Client: The target is a SnoaL-like domain-containing protein: MTDATTPFDATDLPDVVKRYLRAHNEHDVPAASATLTPDATVTDDGRTYEGIPAIERWLDRATSEYTYTTTLIGAEHDGPDRYTVTQHLEGDFPGGTVDLRYRFALDQGLISHLTIAP

The starting nanobody, numbered sequentially, is: QVQLQESGGGLVQPGGSLRLSCAASGYTSGKSIHNWVRQAPGEGREWVSGIYNDGDTTYYADSVKGRFTIARDNVKNTLYLLMDSLKSDDTAVYYCARIRFSPPFPRITSYWGQGTQVTVSS

In silico complex, binder last:
């Protein structure tokens, strides 16, 4: 009997998304940043950081006030180069739990846009 | 920078009602969870209620379900907590808090108001 109990993971997701998810689980900022297109953008509190060097500088200076663990609970292919991954977070932030949707748009095998929202 | 300011607290008798408001100023365009958190004298902080940025999904601590209602007014950038059937146990400083999730990892950060006192006393 083969072992058919492998946890749901993102085996059908593109390799770059799988790399992002592993880097996320390992809290490896440089590895996660390497999955982004050179012109990717992050908007945080009304400020926009464009491109990898700016995003990495922002990540190097930013701290998370809270710690959390994640559990992958869903994955969807939403169309060409569009994917949604749902992760359940538990942590010491107000409310203690949240289900977040990670919406990926890819461009030439890299992540060009990422939205993380409940 | 987002700044949050609570108002609407006061002294009420058991069974009474209050409406708390949390006005936000400053620029914000991100996705957030909006929360009320309270802290009674000598206690740690207790999460009370949250509403997701989409405004459709609300959550309540068991201790307040059925008595408190959270709501947002996106035009006024204001968060509300309607408190009915107040009990002495509800006495606390009530804070509004905004929890933000920033890509590419979620970095989780919070913004807090200075609090408004609610006192439920006969």
């Amino acid at each position: 009997m083969t072992d058919a109990t492998t946890p749901f993971d993102a085996t059908d997701l593109p390799d770059v998304v799988k790399r992002y998810l592993r880097a996320h689980n390992e809290h490896d900022v440089p590895a996660a940043s390497a999955t982004l297109t050179p012109d990717a953008t992050v908007t945080d509190d009304g400020r926009t950081y464009e491109g990898i060097p700016a995003i990495e500088r922002w990540l190097d200076r930013a701290t998370s006030e809270y710690t959390y663990t994640t559990t992958l609970i869903g994955a969807e292919h939403d169309g060409p180069d569009r994917y949604t991954v749902t992760q359940h977070l538990e942590g010491d932030f107000p409310g203690g739990t949240v289900d977040l949707r990670y919406r990926f748009a890819l461009d030439q095998g890299l992540i060009s846009h990422l939205t993380i929202a409940p | 920078q987002v700044q949050l300011q609570e108002s609407g607290g006061g002294l009420v008798q058991p069974g009474g009602s209050l409406r708390l408001s949390c006005a936000a100023s400053g620029y914000t365009s991100g996705k957030s969870i909006h929360n009320w958190v309270r802290q009674a004298p000598g206690e740690g902080r207790e999460w009370v209620s949250g509403i997701y940025n989409d405004g459709d999904t609300t959550y309540y601590a068991d201790s307040v379900k059925g008595r408190f209602t959270i709501a947002r007014d996106n035009v006024k950038n204001t968060l509300y907590l309607l408190m009915d059937s107040l009990k002495s146990d509800d006495t606390a400083v009530y804070y509004c808090a905004r929890i933000r999730f920033s890509p590419p990892f979620p970095r989780i950060t919070s913004y807090w108001g200075q609090g408004t006192q609610v006192t439920v006393s006969s």

Consultant: All structures and binding effects here are computed predictions, not laboratory measurements.

Client: What do F105Y and P106G do to the binder?

Consultant: Predicted binding is reduced. In the binder's CDR3 loop, Phe105 lies against target His24 and His27, while Pro106 nestles among target Tyr68, Leu100 and Tyr102. The candidate has no reliable placement, so its contacts are unknown, and neither mutation can be blamed alone.

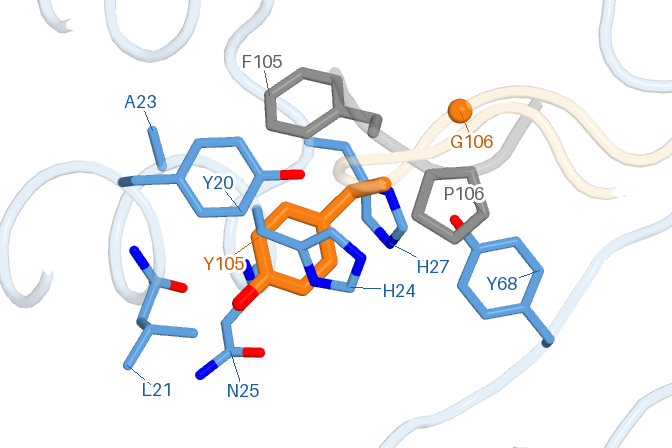
F105Y and P106G overlaid on the incumbent's pose, with old side chains gray, new ones orange, and target residues, including His24 and Tyr68, blue. Dashes in these pictures mark polar contacts in a single prediction; the discussion ignores those that don't recur across predictions.

Client: How about F105L with S110K?

Consultant: The pair is predicted to diminish binding. Binder Ser110 hydrogen-bonds to target Glu65 and Tyr66. Lysine may not fit there, and leucine removes the aromatic ring at 105, but the new arrangement is uncertain.

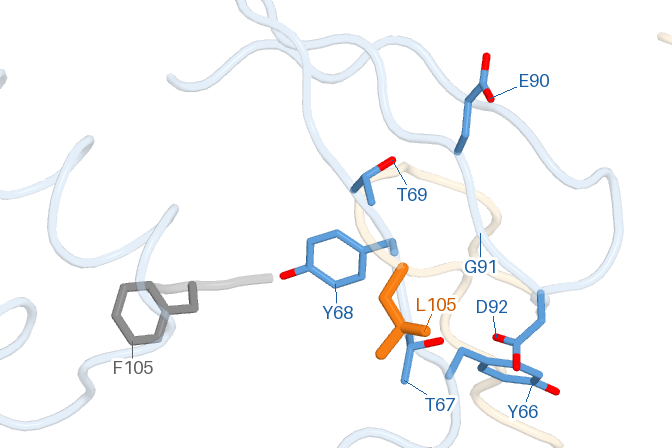
F105L overlaid on the incumbent's pose, with target Tyr66, Tyr68 and Glu90.

Client: And F101I with I108K?

Consultant: Predicted binding is greatly reduced. Binder Phe101 rests on target Val98 and Leu100, and binder Ile108 meets target Tyr66, Tyr68 and Phe93. Burying a charge among those rings could be costly, though no dependable pose confirms this and both mutations may contribute.

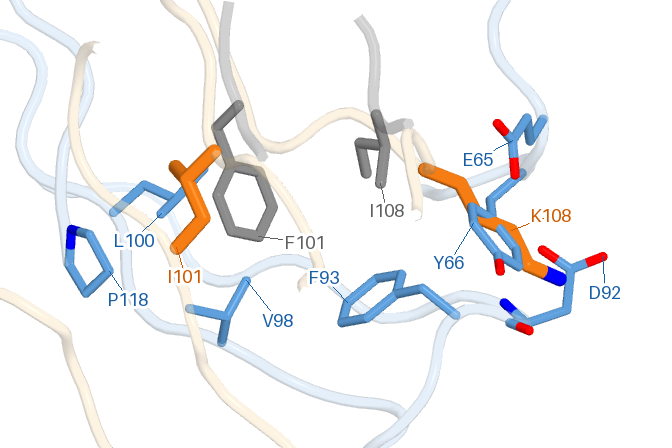
F101I and I108K superimposed on the incumbent's pose, with target Tyr66, Phe93 and Val98.

Client: What does Y27K do?

Consultant: It is predicted to be harmless, without a gain, so the starting design remains the incumbent. Tyr27, in the binder's CDR1, only grazes target Asp45, and lysine finds no lasting partner. Binder Tyr52 loses contact with target Val98, apparently at little cost.

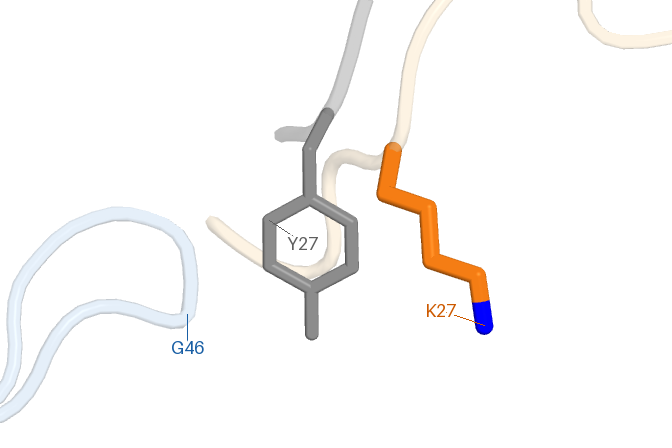
Y27K with target Gly46.

Client: What about S110K alone?

Consultant: It is predicted to be very harmful. Serine's hydrogen bonds to target Glu65 and Tyr66 give way to an unresolved interface. A nearby glutamate might seem to invite lysine, but the fit of a short hydroxyl side chain probably matters more than opposite charges.

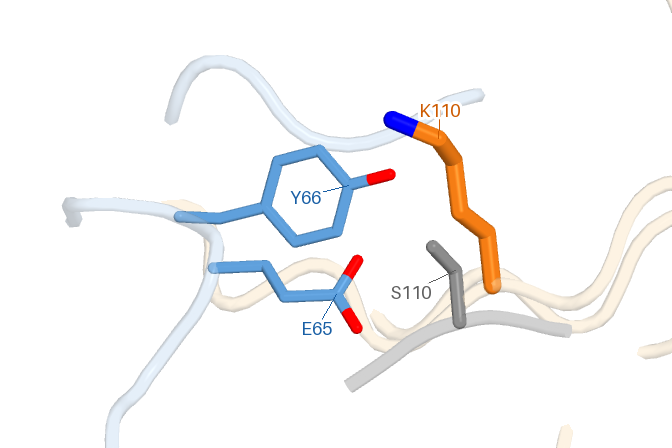
S110K overlaid on the incumbent's pose beside target Glu65 and Tyr66.

Client: How does P104T fare?

Consultant: Predicted binding is reduced. Binder Pro104 sits against target Tyr20, Trp58 and Leu59. Threonine's polar, branched side chain may suit this hydrophobic patch less well, although its placement is unclear.

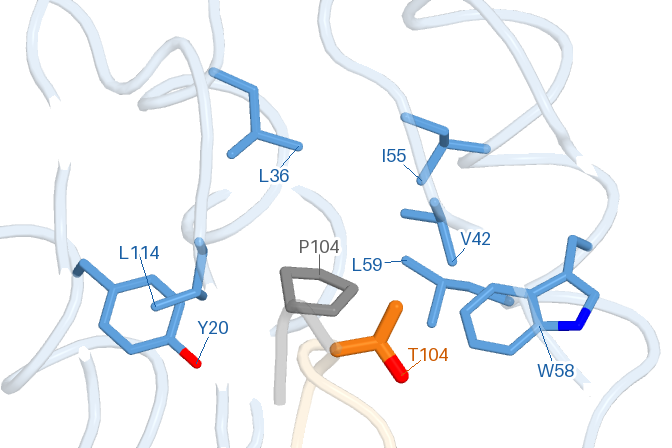
P104T superimposed on the incumbent's pose near target Tyr20, Trp58 and Leu59.

Client: And P106L with Y111K?

Consultant: Together they are predicted to be harmful. Binder Pro106 is enclosed by target residues including Tyr68 and Leu100, whereas binder Tyr111 just brushes target Asp45. That suggests more is at stake at 106, but the mutations are not separated and no trustworthy pose emerges.

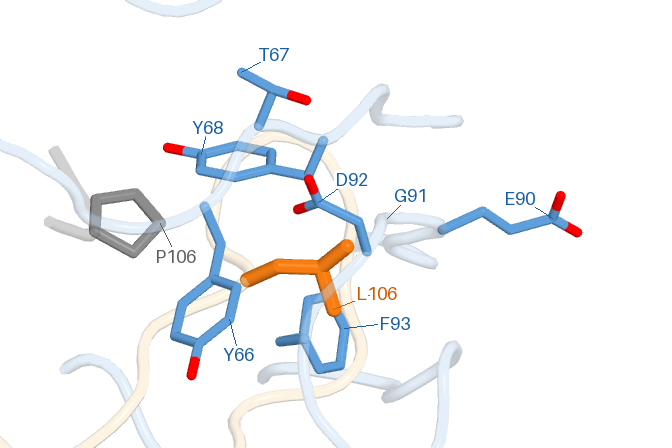
P106L overlaid on the incumbent's pose, with target Tyr66, Tyr68 and Phe93.

Client: What happens with S110Y?

Consultant: It is predicted to diminish binding. Tyrosine keeps a hydroxyl but holds it much farther from the backbone, probably too far to reproduce serine's bonds to target Glu65 and Tyr66. Its own contacts remain uncertain.

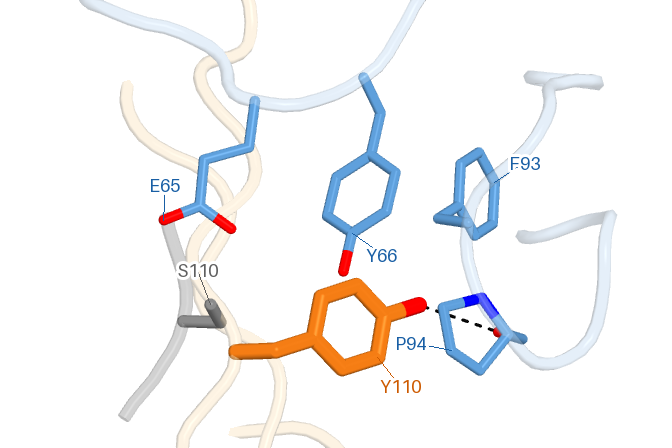
S110Y with target Glu65, Tyr66 and Phe93.

Client: What about P103G with P106S?

Consultant: Predicted binding is essentially unchanged, and the incumbent stays. Binder Gly103 gives up most of proline's contact with target Leu114 and Ile116, while Ser106 keeps only the backbone hydrogen bond to target Tyr68. Binder Arg100 also loses its salt bridge to target Asp44. New contacts may compensate: binder Phe101 reaches target Phe93, and the backbone of binder Phe105 bonds to target Tyr68.

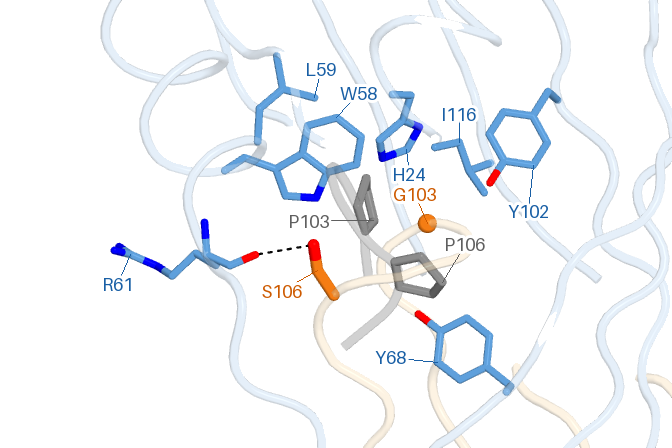
P103G and P106S, with the incumbent laid onto the new pose, near target Trp58, Tyr68 and Ile116.

Client: How do F101A and I108S fare?

Consultant: They are predicted to diminish binding sharply. Both shrink hydrophobic side chains, which cover target Val98 and Leu100 from position 101, and target Tyr66, Tyr68 and Phe93 from 108. Lost burial is a plausible cause, though the candidate cannot be placed reliably.

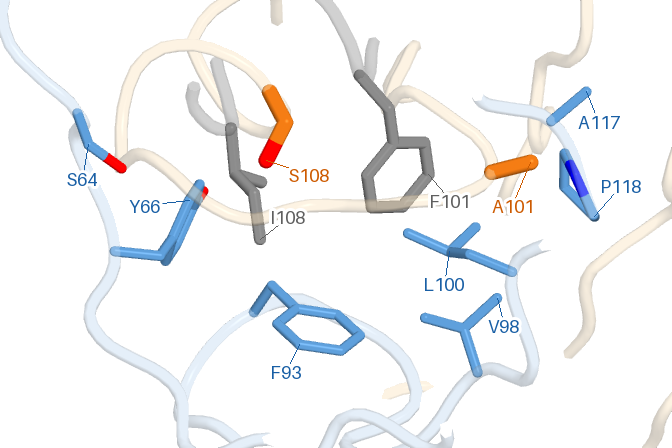
F101A and I108S overlaid on the incumbent's pose, with target Tyr66, Phe93 and Val98.

Client: And S110R with Y111R?

Consultant: Predicted binding is greatly reduced. The original residues lie near target Glu65 and Asp45, yet the arginines yield no settled pose beside these acids. This fits a need for serine's compactness at 110, with the effect at 111 unresolved.

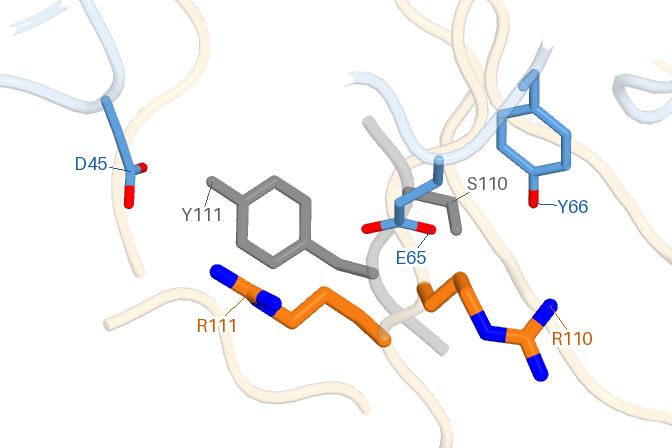
S110R and Y111R superimposed on the incumbent's pose, with target Asp45, Glu65 and Tyr66.

Client: What do I99V and F105Y do?

Consultant: Predicted binding is improved, and this candidate becomes the incumbent. Binder Val99 touches target Pro94 just as isoleucine does. Tyr105 stays against target His24 and His27, and its hydroxyl bonds to the target backbone at Ala23 and His24. Binder Pro106 also gains contact with target Leu89. The hydroxyl is an appealing explanation, but neither mutation is isolated.

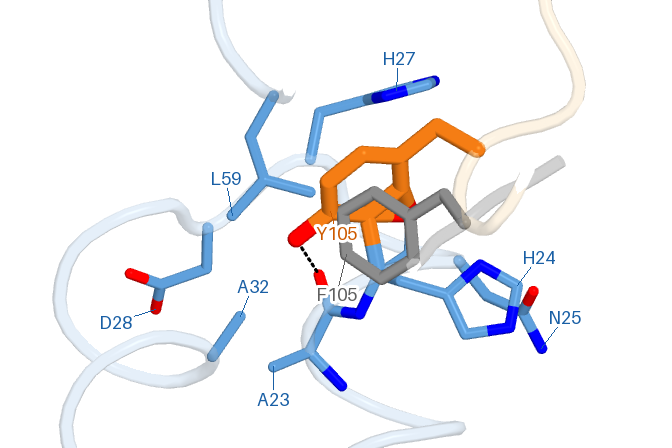
F105Y with target Ala23, His24 and His27.

Client: On that background, what about P103G with P104A?

Consultant: They are predicted to boost binding strongly, and both join the incumbent. Binder Gly103 trades proline's contacts with target Trp58 and Ile116 for a backbone hydrogen bond to target Asp44. Ala104 still meets target Trp58 and Leu59 and keeps a backbone bond to target His24. Binder Tyr105 gains contact with target Arg61 and a backbone bond to target Tyr68. Removing adjacent prolines may let the loop settle into a better shape.

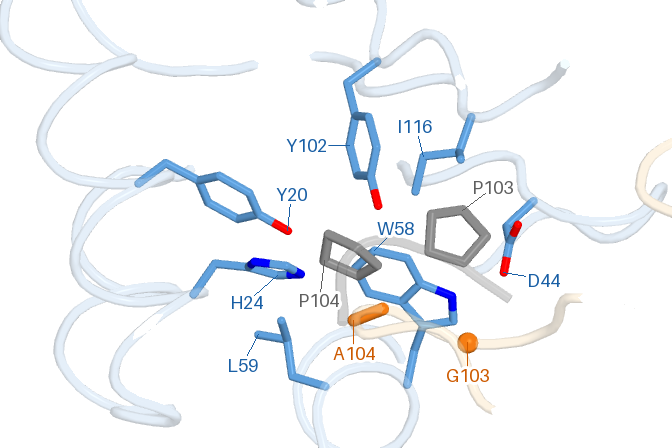
P103G and P104A with target His24, Asp44, Trp58 and Leu59.

Client: How about Y105Q with P106I?

Consultant: This pair is predicted to be harmful. Binder Gln105 hydrogen-bonds to target His27 but lacks tyrosine's close fit against target His24, Leu59 and Arg61. Ile106 keeps proline's partners, target Tyr68, Leu89 and Leu100. The missing aromatic surface may matter, as may altered loop geometry.

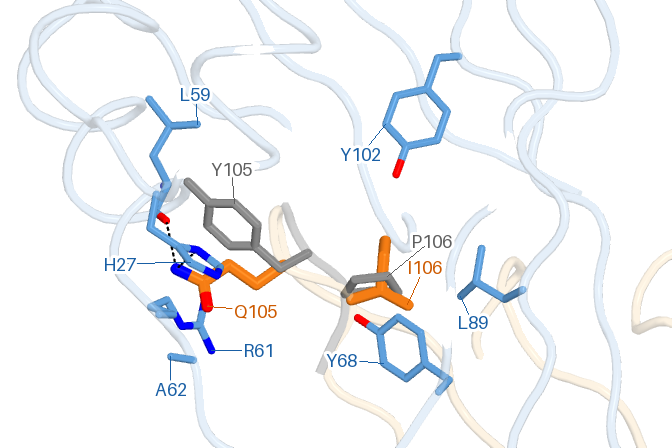
Y105Q and P106I with target His27, Leu59, Arg61 and Tyr68.

Client: And Y27A with F101M?

Consultant: Predicted binding is greatly reduced. Binder Ala27 loses only a glancing contact with target Asp45, and Met101 still meets target Phe93 and Val98. Elsewhere, binder Tyr105 leaves target Arg61 but gains a bond to target His24, and binder Arg107 loses one to the backbone of target Thr63. These shifts hardly explain so large a drop; perhaps flexible methionine replaces a flat ring poorly.

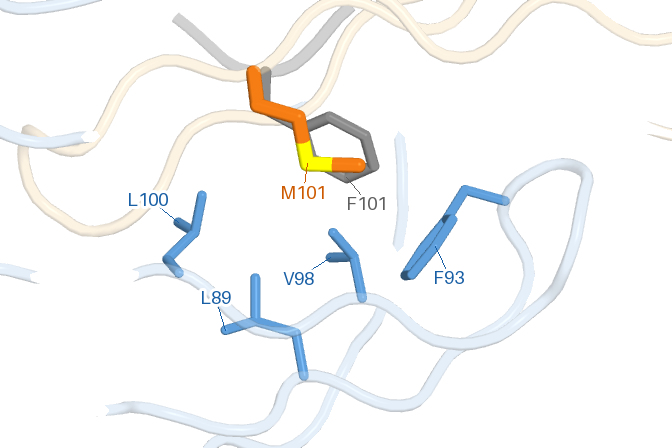
F101M with target Leu89, Phe93, Val98 and Leu100.

Client: What happens with S102R and S110N?

Consultant: The combination is predicted to be very harmful. Binder Ser102 lies at the edge of target Asp44 and Asp45, while binder Ser110 bonds to target Glu65 and Tyr66. Either larger replacement could crowd the interface, but without a credible pose the cause stays open.

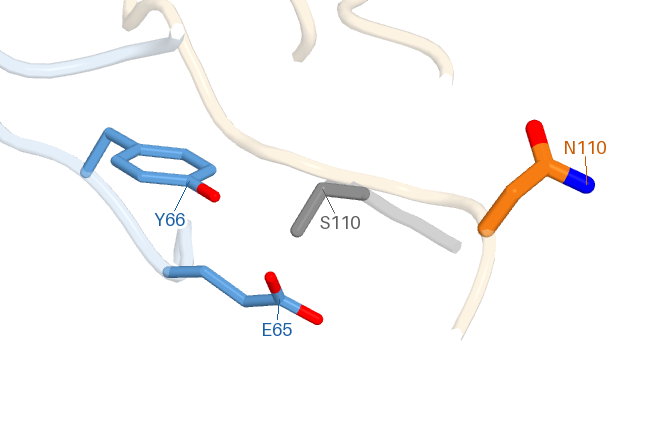
S110N overlaid on the incumbent's pose beside target Glu65 and Tyr66.

Client: What does V99F do?

Consultant: It is predicted to diminish binding severely. Binder Val99 touches target Phe93 and Pro94, whereas phenylalanine retains only Pro94. Binder Tyr105 and Arg107 also lose their respective links to target Arg61 and the Thr63 backbone, suggesting that the bulky ring displaces the loop.

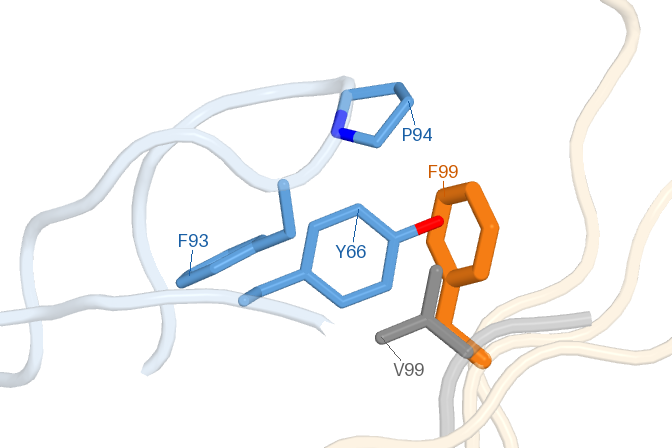
V99F with target Tyr66, Phe93 and Pro94.

Client: How does K31N fare?

Consultant: It is predicted to be helpful and enters the incumbent. In the binder's CDR1, Lys31 forms a salt bridge with target Asp44. Asn31 instead hydrogen-bonds to target Asp44 and the Ile116 backbone, while its own backbone bonds to target Asp45. Binder Tyr52 and Tyr105 gain bonds to the target backbone at Asp99 and His24, respectively. A short amide seems to fit this polar spot better than a long, charged chain.

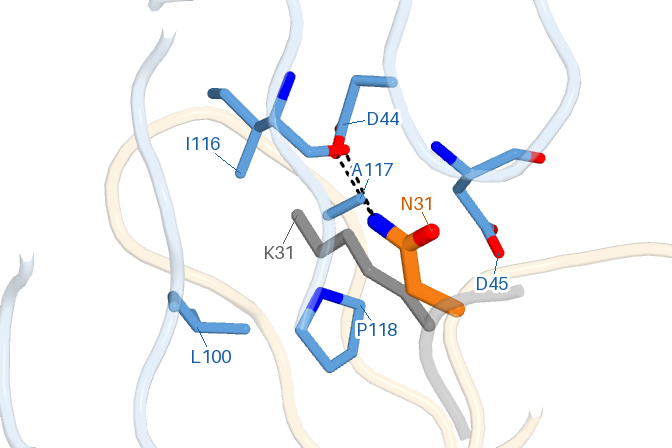
K31N with target Asp44, Asp45, Ile116 and Pro118.

Client: Which design is best overall, and what does this target want?

Consultant: The best carries K31N, I99V, P103G, P104A and F105Y, and its predicted binding is greatly improved over the start: QVQLQESGGGLVQPGGSLRLSCAASGYTSGNSIHNWVRQAPGEGREWVSGIYNDGDTTYYADSVKGRFTIARDNVKNTLYLLMDSLKSDDTAVYYCARVRFSGAYPRITSYWGQGTQVTVSS

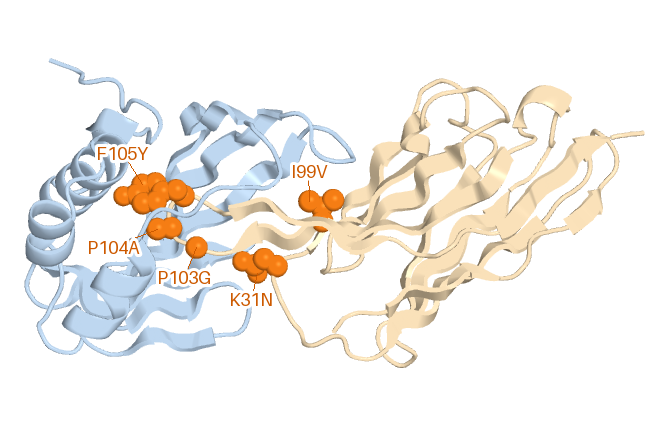
The whole final complex, with the target pale blue, the binder pale orange and side chains that differ from the start as orange spheres.

Consultant: In this confidently modelled complex, the binder's CDR3 carries most of the interface. The predictions favor hydrophobic Phe101 and Ile108 against the target surface formed by Tyr66, Tyr68, Phe93 and Val98. They also favor small Gly103 and Ala104, followed by Tyr105, which offers a ring and a hydroxyl near target His24. These preferences come from paired mutations, so individual shares are uncertain. Binder Pro106 fits against target Tyr68 and Leu100, though serine is tolerated there alongside P103G.

Single mutations give clearer guidance. The predictions favor serine at binder position 110 for bonding to target Glu65 and Tyr66, asparagine at 31 beside target Asp44 and Asp45, and a compact aliphatic residue at 99 against target Pro94. They argue against bulk at 99 or 110, stripping hydrophobic surface from 101 and 108 together, and adding positive charge merely because a target acid lies nearby.